Editing a nanobody against a bacterial acylphosphatase

The target is a bacterial acylphosphatase: MDAQSTAEVRAHAFVHGRVQGVGFRNFVLQTARRLGLKGWARNRINGTVEVVAQGPKPAVEALLKALERGPALAYVTQVEVSWETPQPNEQTPFSLRATR

The starting binder is a nanobody: QVQLVESGGGSVQAGGSLRLSCAASGSTSSINTLGWFRQAPGKEREGVAALLKYFDYTYYANSVKGRFTVSLDNAKNTVYLQMNSLKPEDTALYYCAASTDRYRITLREGFYDYWGQGTQVTVSA

Residues are numbered sequentially along each chain, without an antibody numbering scheme. All structures and binding effects here are computed, so experiments could tell a different story.

The site centers on the target strand from T77 to W83, with target V9, K57, L64 and E68 nearby. The binder's CDR3 runs along this strand, pairing backbone to backbone with target V81 and W83, and also meets target Q78 and E80. Aromatic side chains in and around CDR2 cover target W83 and its neighbors. Each round edits the parent, meaning the best design so far.

Round 1 makes two edits, F55Y and T106L, and the predicted outcome is a steep decline in binding. In the parent, F55 rests against target V9, K57 and W83, while T106 hydrogen bonds to target Q78 and E80. The variant cannot be placed reliably. A hydroxyl added at a largely nonpolar patch could be responsible, as could the one removed from 106.

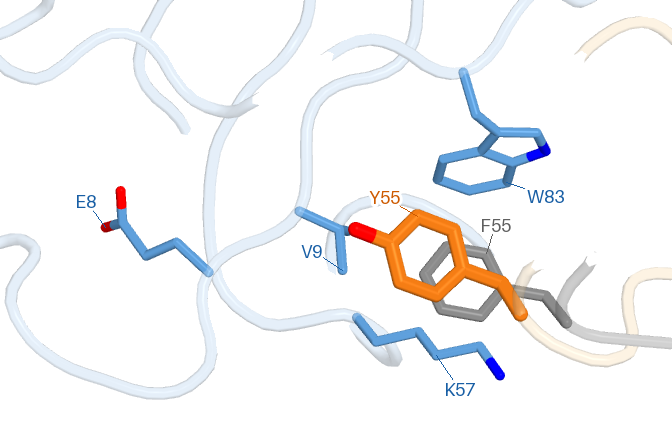
Binder edit F55Y beside target V9, K57 and W83, with the old side chain gray, the new one orange and target residues blue. Here and below, any dashes link polar atoms that lie close in one sampled model; the description keeps to bonds found in a majority of the models.

Carrying Y103K and L107H, the round 2 binder is predicted to be severely impaired relative to the parent, and its position is uncertain. Y103 lies against target W83, and a charged lysine is probably a poor substitute for that ring. L107 bonds to target Q78 through its backbone, so the contacts say little about histidine there.

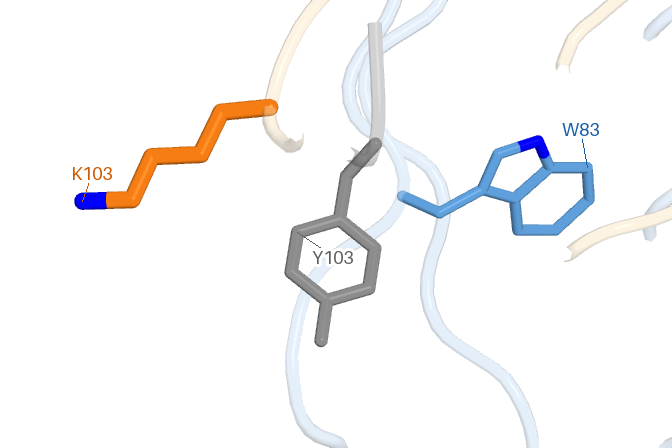
Y103K near target W83, overlaid on the parent's pose.

With L52V and Y57I in round 3, the complex is likely much looser than the parent's. Binder L52 only grazes target W83, but Y57 spans target L64, V81 and W83. No dependable arrangement emerges. Both replacements are smaller and branch near the backbone, and may leave this hydrophobic surface poorly covered.

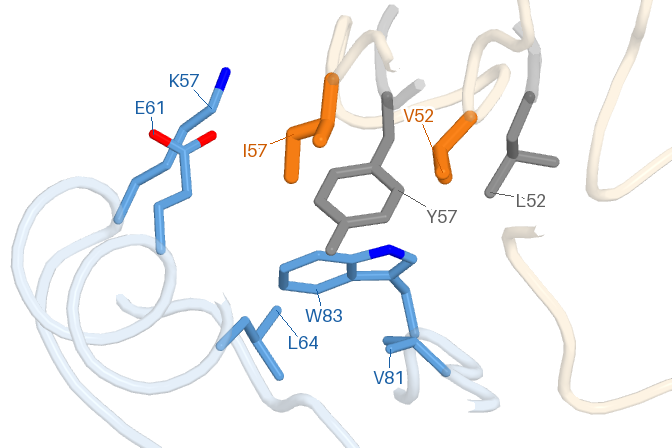
Y57I and L52V with target K57, E61, L64, V81 and W83.

In round 4, R104G and L107F make predicted binding far weaker, with no settled binding mode. Binder R104 makes only light contact with target E80, V81 and S82. Glycine could loosen the CDR3 backbone where it pairs with the strand, though the bulkier ring at 107 may also be the cause.

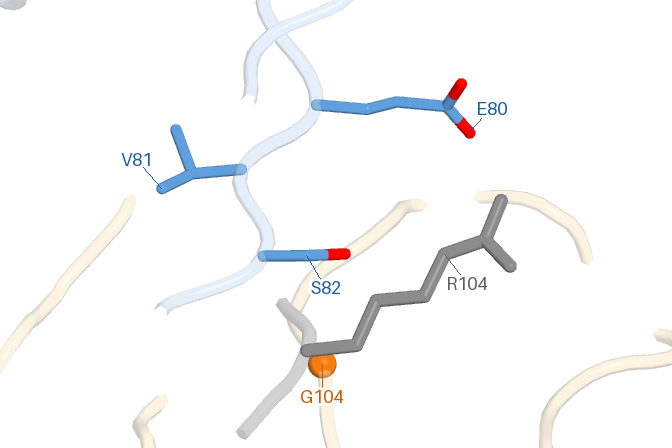
R104G near target E80, V81 and S82, overlaid on the parent's pose.

Round 5 makes one edit, R104K, and the predicted outcome is an improvement. Lysine brushes target E80, V81 and S82 just as arginine does, keeping a positive charge near the acidic E80. The contacts do not explain the gain. This variant becomes the parent.

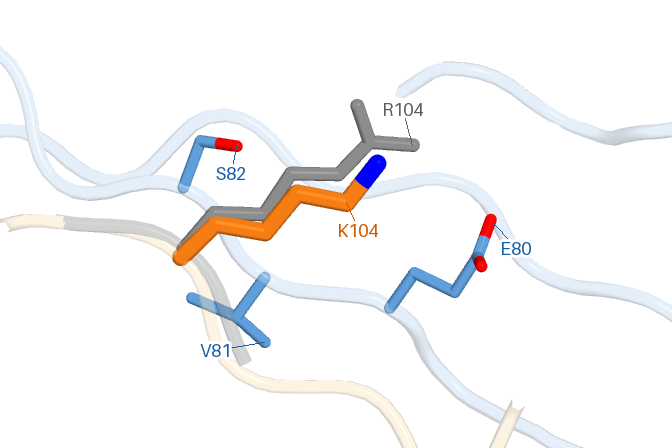
R104K with target E80, V81 and S82.

Carrying Y57H and R108H, the round 6 binder is predicted to bind better than the parent. H57 gives up tyrosine's contact with target L64, stays against V81 and W83, and adds a hydrogen bond to W83. At binder 108, the salt bridge to target E80 gives way to a faint touch on Q78 and E80. The new hydrogen bond may outweigh these losses, but neither edit is tested alone. Both carry forward.

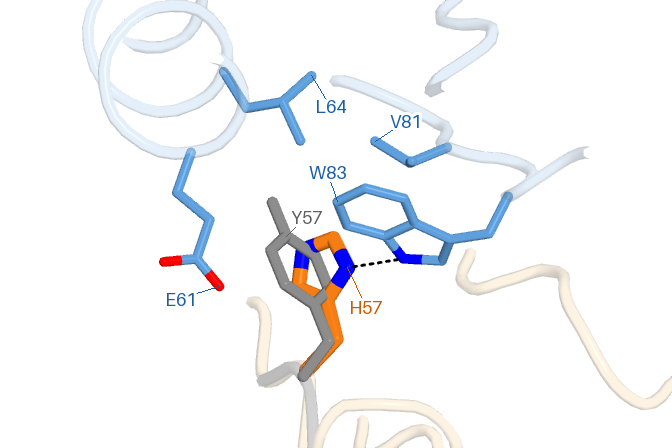
Y57H with target E61, L64, V81 and W83.

The complex bearing F55E and Y103F, in round 7, is likely far looser than the parent's, and its geometry is unresolved. Glutamate might seem a partner for target K57, but it also brings a charge against target V9 and W83, where F55 sits. The binder keeps a ring at 103 and loses only its hydroxyl, at an unknown cost.

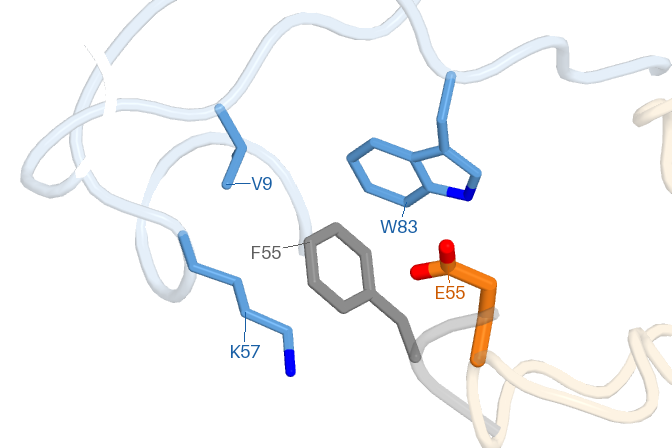
F55E near target V9, K57 and W83, overlaid on the parent's pose.

In round 8, K104S and I105M make modelled binding much weaker, leaving no trustworthy placement. Serine removes the positive charge near target E80. Binder I105 both pairs with the backbone of target V81 and presses on that residue, and a flexible, unbranched methionine may support this strand pairing less well.

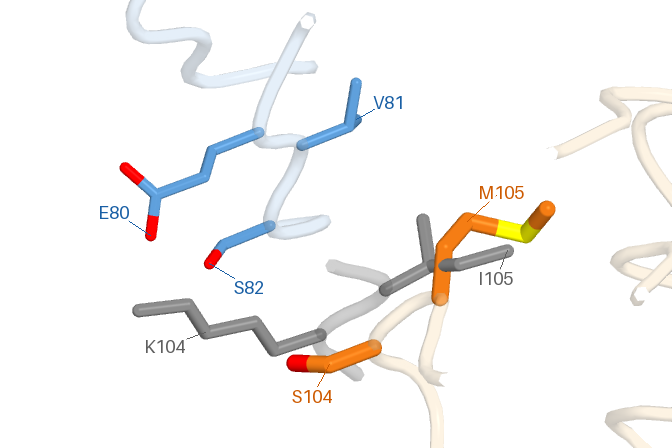
I105M and K104S with target E80, V81 and S82.

Round 9 introduces K104Q and L107H, and the predicted outcome is a large decline. Glutamine keeps a long polar side chain near target E80 but drops the charge. Histidine could in principle retain the backbone bond from binder 107 to target Q78, yet the binder finds no clear position. L107H also appears in round 2, again with a second edit that obscures its role.

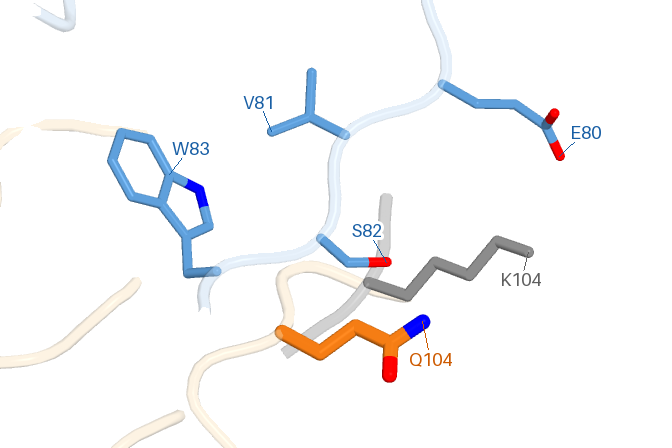
K104Q with target E80, V81, S82 and W83.

Carrying K104W and L107S, the round 10 binder is expected to be greatly impaired, and its docking is unreliable. A bulky ring replaces the lysine beside target E80, and a small polar group replaces the leucine that bonds to target Q78. Every uncharged replacement at 104 so far fares badly, which suggests the charge matters, although each comes with another edit.

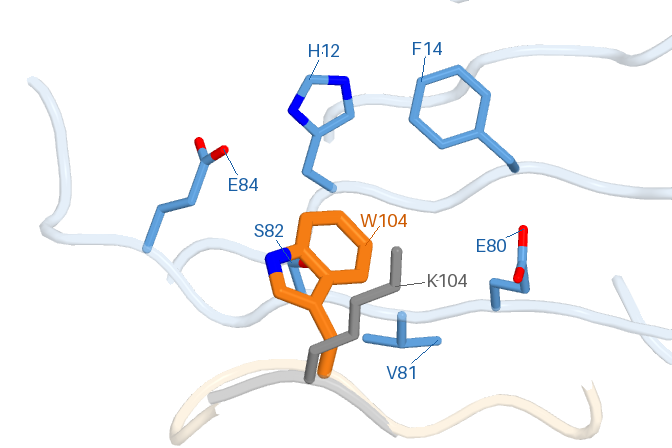
K104W near target H12, F14, E80, V81, S82 and E84, overlaid on the parent's pose.

With I105V alone in round 11, the complex is likely much looser than the parent's. Valine keeps the branching that suits a strand and is just one carbon smaller, yet the binder no longer has a well-defined pose. The fit against target V81 seems to need isoleucine's full shape, beyond its backbone hydrogen bonding.

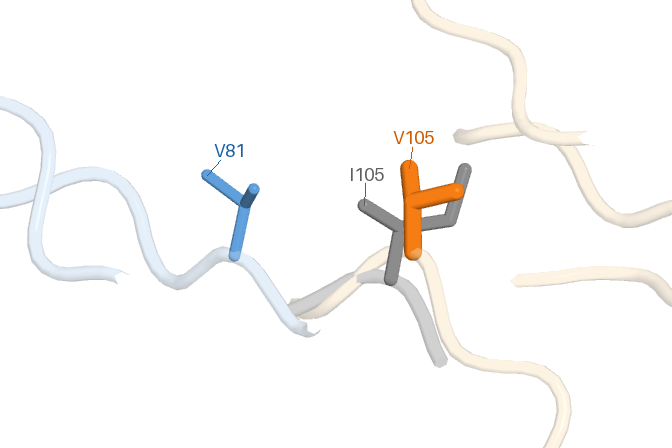
I105V near target V81, overlaid on the parent's pose.

In round 12, F55S makes predicted binding far weaker, and the variant cannot be located with confidence. Serine is too short to cover target V9, K57 and W83 as phenylalanine does. This lone edit suggests that the patch needs a sizable nonpolar side chain.

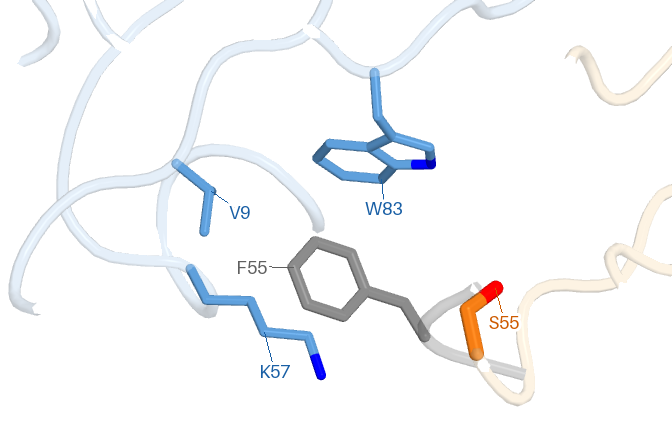
F55S near target V9, K57 and W83, overlaid on the parent's pose.

Round 13 introduces Y59R, and the predicted outcome is a sharp decline. Binder Y59 lies across target E68, Q78 and V79 and hydrogen bonds to the V79 backbone. Arginine could in principle pair with E68, but no credible complex forms. The flat ring and its precisely placed hydroxyl probably matter more than an extra charge.

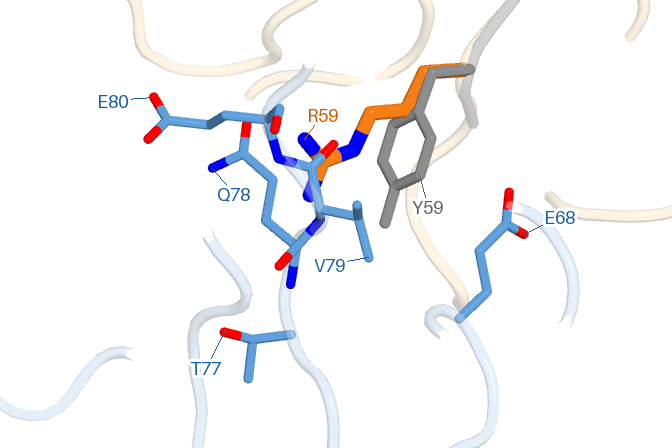
Y59R with target E68, T77, Q78, V79 and E80.

Carrying Y54K and T106V, the round 14 binder is predicted to be badly impaired, with its orientation in doubt. Lysine removes one of the rings against target W83. Valine matches threonine's shape but lacks a hydroxyl to offer target Q78 and E80. Either loss could account for the result.

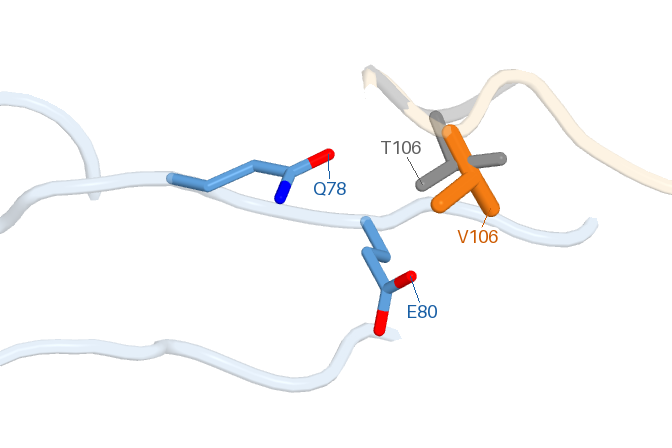
T106V near target Q78 and E80, overlaid on the parent's pose.

The round 15 complex, bearing F55Q and Y103F, is likely far looser than the parent's and has no firm geometry. Glutamine puts a polar amide against target V9 and W83, so avoiding round 7's negative charge is not enough. Both rounds include Y103F, however, which leaves the blame unassigned.

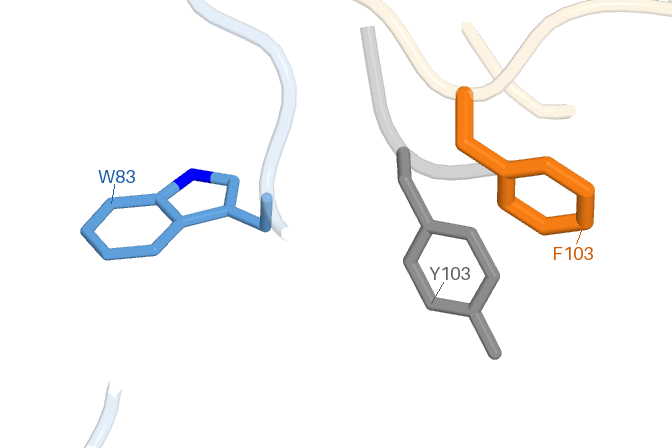
Y103F near target W83, overlaid on the parent's pose.

In round 16, F55Y and I105L make computed binding much weaker, again without a reliable placement. Tyrosine adds a hydroxyl by target V9, K57 and W83, as in round 1. Leucine keeps isoleucine's size but moves its branch, which may spoil the fit against target V81.

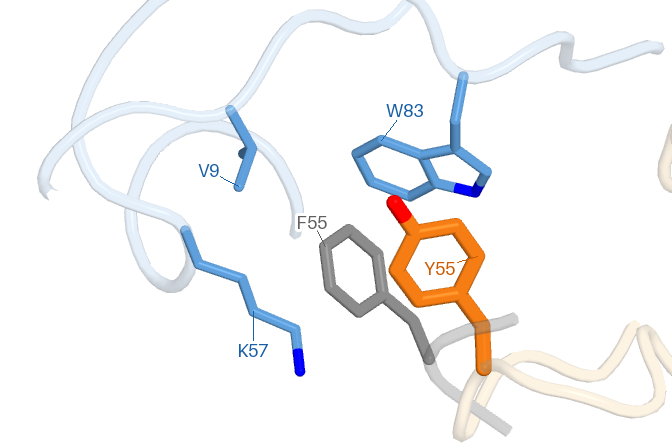
F55Y near target V9, K57 and W83, overlaid on the parent's pose.

Round 17 introduces F55M and H108F, and the predicted outcome is an improvement. Methionine, long and nonpolar, keeps the contacts with target V9, K57 and W83, so a ring is not essential at binder 55. F108 settles against target H16, Q78 and E80, where histidine only skims the latter two. Binder K104 also gains a salt bridge to target E80. The added contacts plausibly explain the gain, though the edits cannot be credited separately. Both enter the parent.

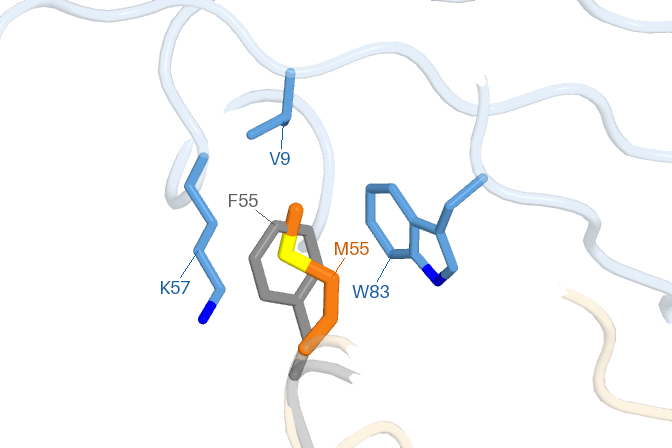
F55M with target V9, K57 and W83.

Carrying Y103W and I105T, the round 18 binder is predicted to be strongly impaired, and its pose is doubtful. Tryptophan may crowd target W83 where tyrosine fits. Threonine is smaller and more polar than the isoleucine against target V81, and round 11 suggests that shrinking this side chain is costly by itself.

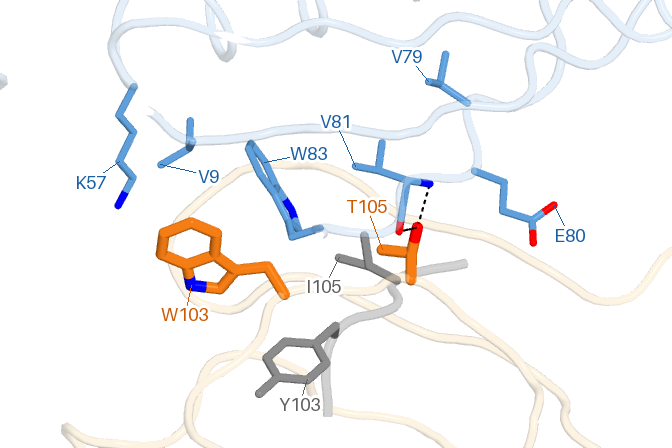
Y103W and I105T with target V9, K57, V79, E80, V81 and W83.

The best design overall comes from round 17 and differs from the start by F55M, Y57H, R104K and R108F. It is predicted to bind far better than the starting nanobody, through a confidently modelled interface.

Its sequence is: QVQLVESGGGSVQAGGSLRLSCAASGSTSSINTLGWFRQAPGKEREGVAALLKYMDHTYYANSVKGRFTVSLDNAKNTVYLQMNSLKPEDTALYYCAASTDRYKITLFEGFYDYWGQGTQVTVSA

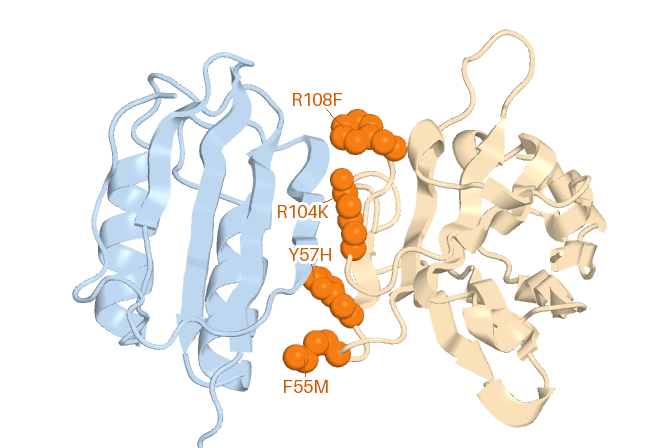
The final complex, with the target pale blue, the binder pale orange and side chains that differ from the start as orange spheres.

The predictions favor a binder that pairs CDR3 with the target strand and surrounds target W83. Along the strand, they favor isoleucine at binder 105 against target V81, and tyrosine at 59 bonding to the target V79 backbone. Around W83, they favor tyrosines at binder 54 and 103, a hydrogen-bonding histidine at 57, and a sizable nonpolar residue such as methionine at 55. Near target E80, the favored set is lysine at binder 104, threonine at 106, leucine at 107 and phenylalanine at 108. Two framework contacts are present in both the starting and final designs but go untested: binder N62 with the target V76 backbone, and binder K65 with target E68.

The clearest things to avoid, each predicted to be costly alone, are valine at binder 105, serine at 55 and arginine at 59. Paired edits argue more tentatively against other polar groups at 55, losing the charge at 104 or the hydroxyl at 106, and replacing Y54, Y103 or L107.